# Side-chain replacements in an antibody against coiled-coil-helix-coiled-coil-helix domain-containing protein 7

The target is coiled-coil-helix-coiled-coil-helix domain-containing protein 7, from Endopterygota.

Target sequence: MPKNYEAEKNNPCLKEQELSYKCLSKNNFDHGKCELYYANYNNCKEFWNKVRADRRANGIFPYLPDVADRESIKAEYMKTKPT

Starting Fv, numbered sequentially along each chain: VH: QVQLVQSGAEVKKPGASVKVSCKASGYTFTDYFINWVRQATGQGLEWMGWMNPENGNTGYAQKFQGRVTMTRNTSISTAYMELSSLRSEDTAVYYCARLAIGFDSYDDIQFAVWGQGTTVTVSS VL: QSVLTQPPSVSAAPGQKVTISCSGSSSNIGYLDVYWYQQLPGTAPKLLIYSDDLRPSGIPDRFSGSKSGTSATLGITGLQTGDEADYYCGTLDLSPNDPVVFGGGTKLTVL

All structures and binding effects described here are computed predictions, not experimental measurements.

## 1. VH D107N and VL D33I/P96Y

Relative to the starting design, VH D107N with VL D33I/P96Y is predicted to diminish binding. The replacements remove two negative charges and exchange a CDR-L3 proline for an aromatic residue. Neither antibody is placed reliably on the target, so contacts cannot explain the loss.

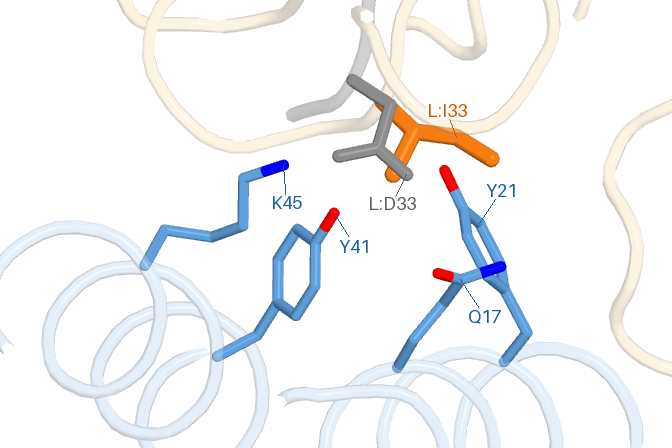
VL D33I is shown near target Q17, Y21, Y41 and K45, with the old side chain gray, the new one orange and target residues blue. Only one of the repeated predictions is pictured each time, with dashes for its possible hydrogen bonds; the text goes by what most predictions agree on, which may be fewer bonds.

## 2. VL Y31F/S51R/S95T

VL Y31F/S51R/S95T is also expected to diminish binding. CDR-L1 loses a hydroxyl, CDR-L2 gains a long cationic side chain and CDR-L3 gains a methyl group. The binding geometry remains uncertain, leaving the cause unknown.

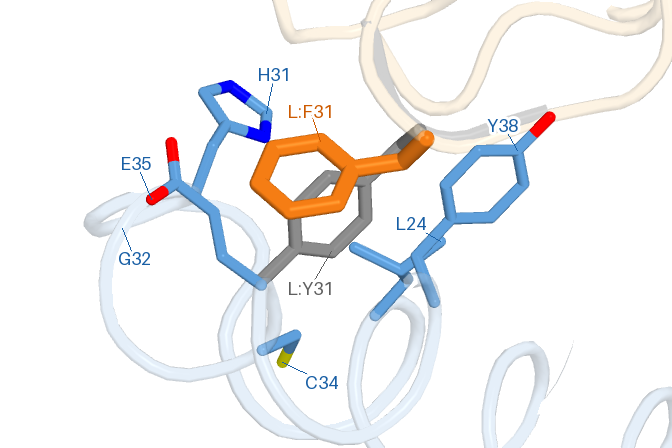
VL Y31F appears near target H31, E35 and Y38, with the old binder superimposed on the new pose.

## 3. VH N57I/F103R and VL Y31S

Predicted binding is essentially unchanged by VH N57I/F103R with VL Y31S. CDR-H3 and CDR-L1 each give up an aromatic ring, but without a dependable pose this says little about either ring's value. The starting design remains the current lead.

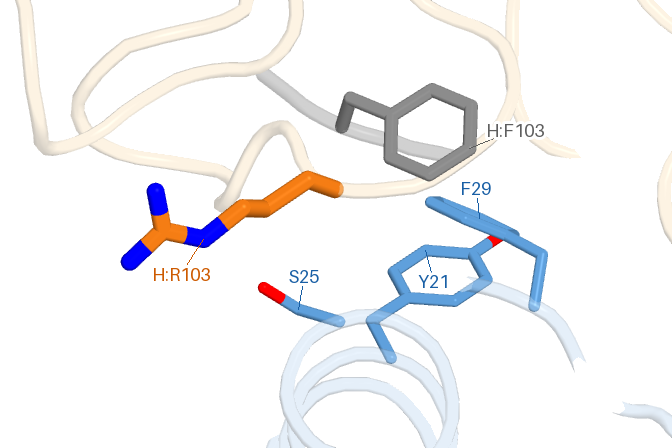
VH F103R is drawn beside target Y21, S25 and F29.

## 4. VL S95K

VL S95K leaves predicted binding about where it was. A flexible, positively charged side chain at this CDR-L3 position does not resolve how the antibody sits, and it is not retained.

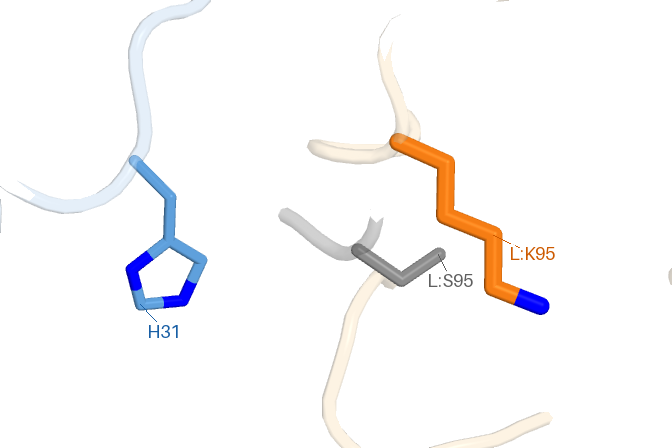
VL S95K is shown with target H31.

## 5. VL L94K

VL L94K is predicted to boost binding. The complex now has a credible pose, in which VL K94 of CDR-L3 lies against target H31 and forms a salt bridge with target E35. Lysine plausibly suits this site because its hydrocarbon stem can cover a ring while its charged tip reaches a carboxylate. This candidate becomes the current lead.

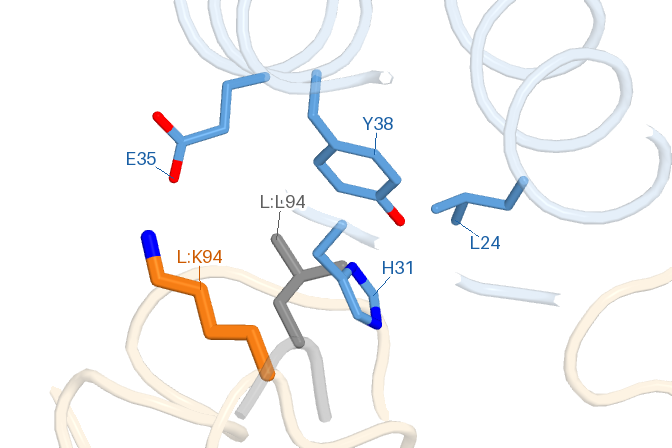
VL L94K is shown among target L24, H31, E35 and Y38.

## 6. VL D33F

On the new lead, VL D33F is predicted to diminish binding sharply. The CDR-L1 aspartate hydrogen-bonds to target Q17, Y21 and Y41, rests against Y41 and pairs with the charge of target K45. Phenylalanine can supply neither the hydrogen bonds nor the charge, and the pose becomes unreliable. This helical patch, although rich in aromatic rings, appears to need a small, acidic partner.

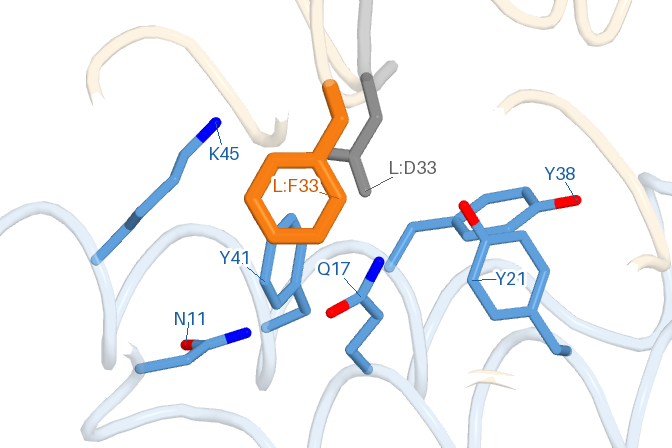
VL D33F is drawn with target Q17, Y21, Y41 and K45.

## 7. VH D104Y and VL D93E/P99L

Together, VH D104Y and VL D93E/P99L are predicted to boost binding greatly. In CDR-H3, the aspartate lies only against target Y21, whereas the tyrosine spreads along the target helix over L14, Q17, E18 and Y21. In CDR-L3, VL E93 turns a glancing contact with target H31 into a backbone hydrogen bond, and VL L99 reaches target F29, where proline had no lasting contact.

The neighbours adjust as well. VL Y31 gains packing and a hydrogen bond with target H31, and VL L32 trades target H31 for Y21. The salt bridge from VH D107 to target K3 disappears, as does the contact of VL L92 with target F29. Broader nonpolar coverage may underlie the gain, but no single replacement can be credited. All three join VL L94K in the current lead.

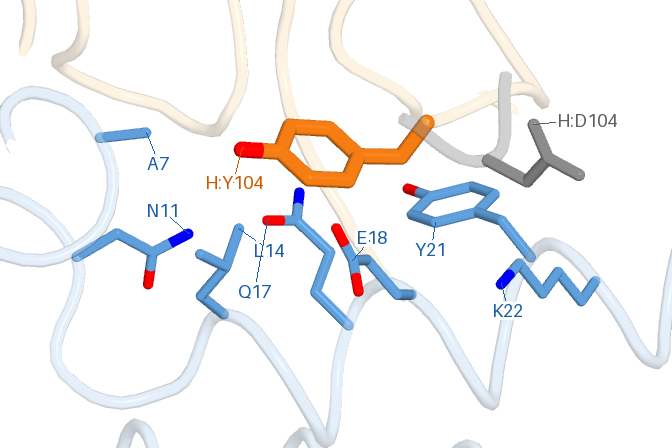
VH D104Y is shown alongside target L14, Q17, E18 and Y21.

## 8. VH A112V

VH A112V has no appreciable effect on predicted binding. Neither residue at this CDR-H3 position engages the target consistently. VH F103 loses its packing with target F29, and VH Y104 with target E18, which suggests that these particular contacts are dispensable. The current lead is kept.

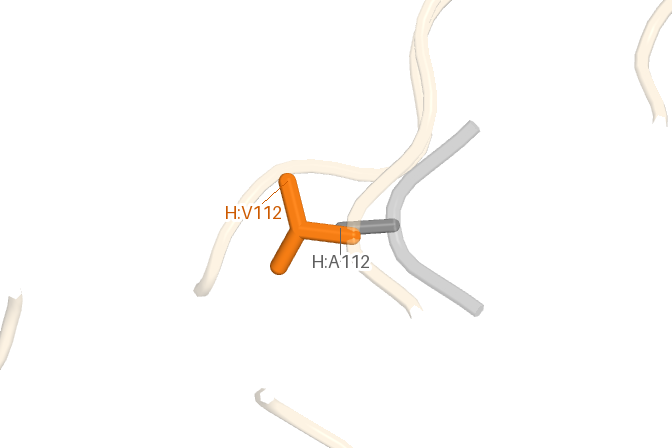
VH A112V is shown with no target residue near enough to draw.

## 9. VL Y31R/L32Q/S51L

Predicted binding is greatly diminished by VL Y31R/L32Q/S51L. In the current lead, VL Y31 lies against target H31 and Y38, VL L32 nestles among target Y21, Y38 and Y41, and VL S51 hydrogen-bonds to target Q17. The candidate has no trustworthy pose. Charged and polar side chains may match that aromatic surface poorly, although this comparison cannot separate the three replacements.

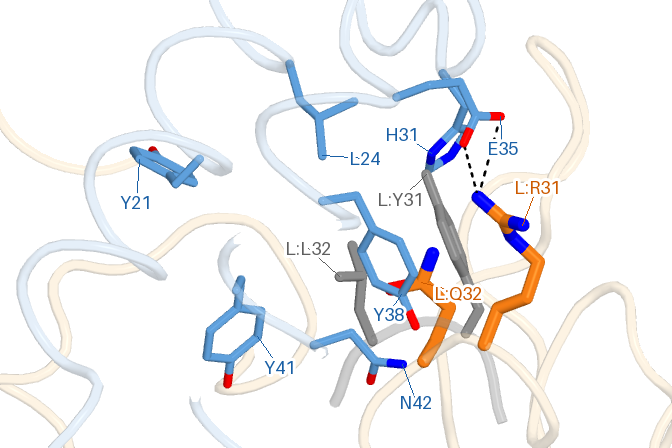
VL Y31R/L32Q is drawn with target Y21, H31, Y38 and Y41.

## 10. VH W50N/F103E/Y104W

VH W50N/F103E/Y104W is predicted to diminish binding. VH W50 in CDR-H2 covers target N28 and F29, and VH F103 covers target S25 and F29; their polar successors merely graze the target. VH W104 keeps target E18 and Y21 but exchanges L14 and Q17 for K22 and S25. VH F33 also leaves target S25. Reduced aromatic cover around the target's F29 loop is a reasonable explanation, even though VL L92 returns to that residue.

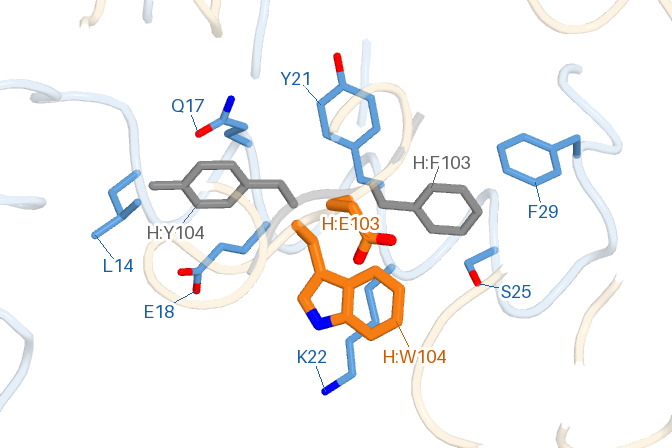
VH F103E/Y104W appears with target E18, Y21, K22, S25 and F29.

## 11. VH N57Q/Y104V and VL D52Y

Combining VH N57Q/Y104V with VL D52Y is expected to diminish binding severely. The short valine only brushes target E18, giving up the tyrosine's spread along the helix. In CDR-L2, VL Y52 packs against target K45 and hydrogen-bonds to target N49, but the aspartate's salt bridge to K45 is gone. VH Q57 adds a hydrogen bond to target N28. The new bonds apparently fail to offset the lost charge pair, the lost packing, or both.

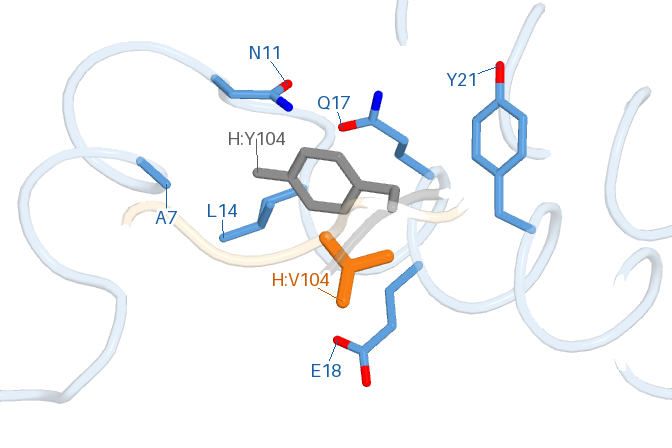
VH Y104V is shown beside target L14, Q17, E18 and Y21.

## 12. VH G102I and VL K94S/S95T

With VH G102I and VL K94S/S95T, computed binding diminishes. The isoleucine makes fuller contact with target F29 than glycine does, but VH F103 loses that residue and VH Y104 loses target E18. VL K94, which in the current lead lies on target H31 and hydrogen-bonds to target Y38, becomes a serine that scarcely reaches H31. The backbone hydrogen bond between VL S95 and target H31 also disappears. A looser hold on this histidine is a plausible cause.

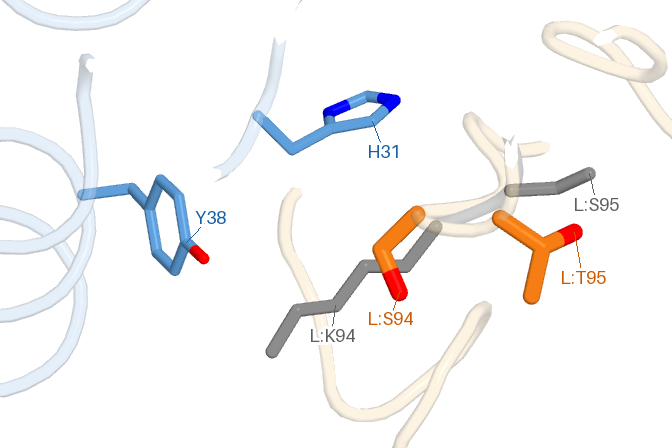
VL K94S/S95T is drawn with target H31 and Y38.

## 13. VL Y31H

VL Y31H is predicted to diminish binding strongly. The new histidine preserves the hydrogen bond to target H31, the packing against target Y38 and the backbone hydrogen bond to target N42, but no longer packs against target H31.

Elsewhere, VL L32 loses its backbone hydrogen bond to target K45, VH F103 leaves target F29, VH Y104 trades target Q17 for K22, and VL K94 regains its salt bridge with target E35. Because this replacement is made alone, it shows that the position matters. The larger tyrosine ring probably supplies a fit that hydrogen bonding alone cannot.

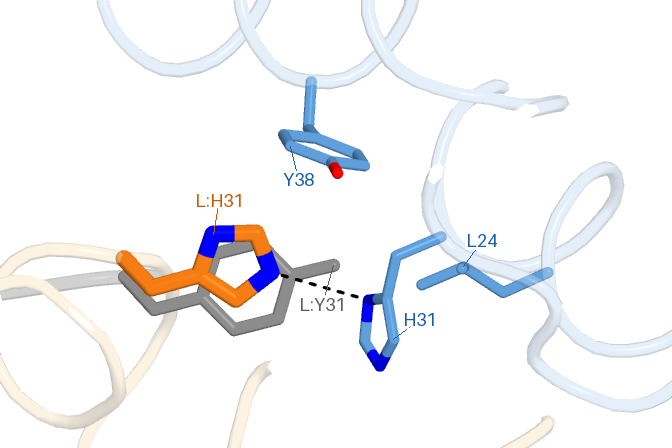
VL Y31H is shown near the target's L24, H31 and Y38.

## 14. VH F103Y and VL P56L/L99P

For VH F103Y with VL P56L/L99P, the prediction is greatly diminished binding. VH Y103 leaves target S25 and F29 for marginal contact with Q17 and Y21, while restoring proline at VL 99 removes the leucine's packing on target F29. VL 56 has no stable contact either way.

Further losses separate VH F33 from target S25, VH W50 from target N28 and the VL S95 backbone from target H31. The hold around this target loop seems to loosen broadly, though the responsible replacement is not isolated.

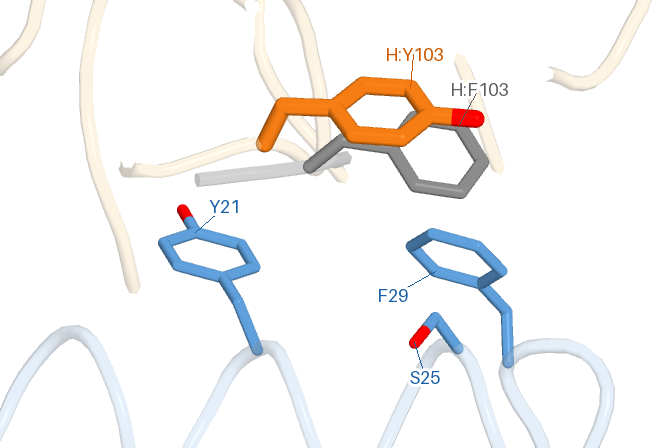
VH F103Y appears beside target Y21, S25 and F29.

## 15. VL S51L

Alone, VL S51L makes little difference to predicted binding. Leucine packs against target Q17 in place of serine's hydrogen bond; VL D33 also loses its bond to Q17, and VH F103 its contact with target F29. Hydrogen bonding to Q17 thus looks optional, and the loss in candidate 9 more likely arises from VL Y31R/L32Q. The current lead keeps its serine.

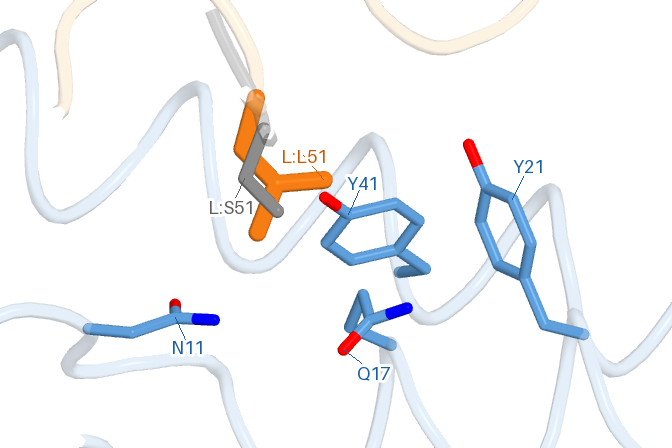
VL S51L is drawn with target N11, Q17, Y21 and Y41.

## 16. VL L32Y

VL L32Y is expected to diminish binding. Leucine fits among target Y21, Y38 and Y41 and makes a backbone hydrogen bond to target K45. Tyrosine keeps only Y38 of these and turns to target H31, taking over the packing and hydrogen bond that VL Y31 made there. The larger residue seems to fit the leucine's site poorly and to displace a useful neighbour.

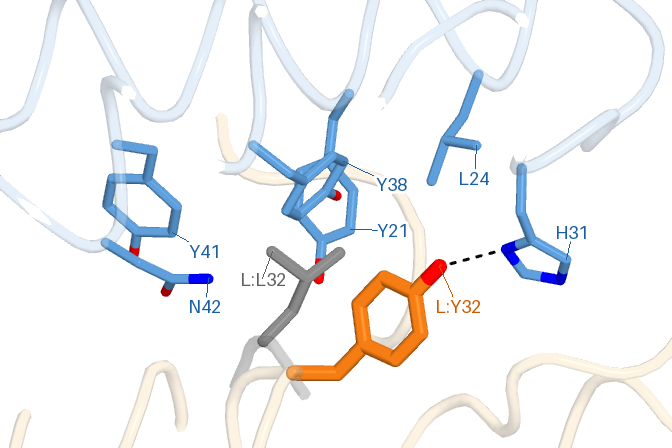
VL L32Y is shown among target Y21, H31, Y38 and Y41.

## 17. VH F103Y and VL E93D/L99P

VH F103Y with VL E93D/L99P is predicted to diminish binding steeply. As in candidate 14, VH 103 and VL 99 release target F29, VH F33 loses target S25 and VH W50 loses target N28. Hydrogen bonds to target H31 from the VL 93 backbone and VL Y31 also vanish.

VL L32 now meets target H31, VL L92 meets target F29 and VL Y31 bonds to the backbone of target E35, evidently without compensating. The shared pattern implicates VH F103Y, VL L99P or both.

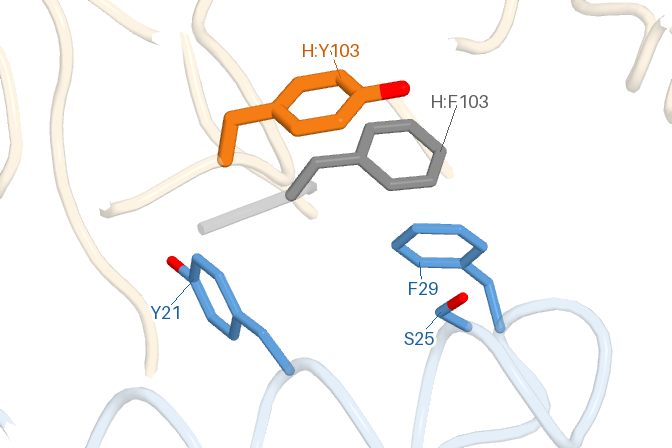
VH F103Y is shown with target Y21, S25 and F29.

## 18. VH Y104M

Predicted binding holds roughly steady with VH Y104M. Methionine makes no persistent contact, whereas tyrosine covers target L14, Q17, E18 and Y21, so the contacts do not explain the result. It cautions against crediting the tyrosine alone for candidate 7, or blaming its removal alone for candidate 11. The replacement is not carried forward.

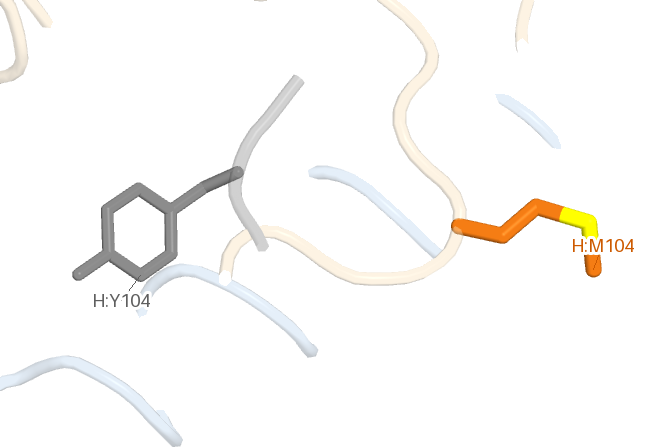
VH Y104M is shown with the old binder superimposed on the new pose and no target residue near enough to draw.

## The final design and what the target favors

The best design overall is candidate 7, carrying VH D104Y and VL D93E/L94K/P99L. It is predicted to bind far better than the starting antibody, with a confidently modelled interface.

Final sequence: VH: QVQLVQSGAEVKKPGASVKVSCKASGYTFTDYFINWVRQATGQGLEWMGWMNPENGNTGYAQKFQGRVTMTRNTSISTAYMELSSLRSEDTAVYYCARLAIGFYSYDDIQFAVWGQGTTVTVSS VL: QSVLTQPPSVSAAPGQKVTISCSGSSSNIGYLDVYWYQQLPGTAPKLLIYSDDLRPSGIPDRFSGSKSGTSATLGITGLQTGDEADYYCGTLEKSPNDLVVFGGGTKLTVL

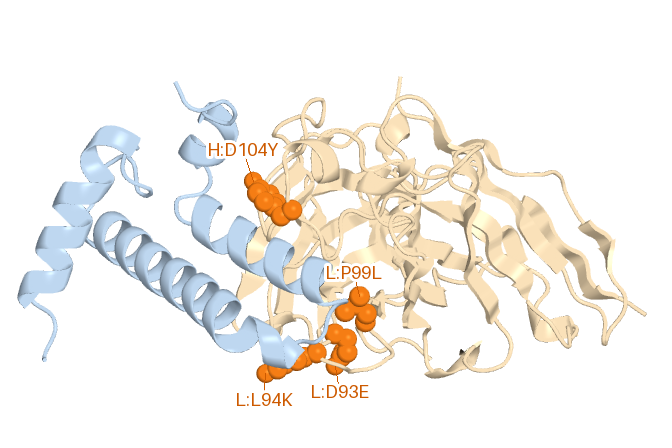
The final complex is shown with the target pale blue, the binder pale orange and the side chains that differ from the start as orange spheres.

The clearest predicted preferences lie in CDR-L1, where single replacements isolate them. The predictions favor tyrosine at VL 31 against target H31 and Y38, leucine at VL 32 among target Y21, Y38 and Y41, and aspartate at VL 33 for target Y21, Y41 and K45. They disfavor histidine, tyrosine and phenylalanine at these respective positions. Aspartate at VL 52, also paired with target K45, appears worth keeping, although it is only replaced in combination.

Around target N28, F29 and H31, the predictions favor lysine at VL 94, the only gain traced to a single replacement. Combined replacements also support glutamate at VL 93, serine at VL 95, leucine at VL 99 and the aromatic VH W50 and F103, which share target F29 with the untested VH F33. Exchanging VH W50 and F103 for polar residues looks unfavorable, and pairing VH F103Y with VL L99P especially so.

VL 51 tolerates leucine and VH 112 valine. VH 104 accepts tyrosine or methionine, while valine and tryptophan occur there only in poorer candidates. Overall, the predictions favor close packing on the target's aromatic residues and acidic partners for its K45, and new hydrogen bonds elsewhere do not make up for disturbing them.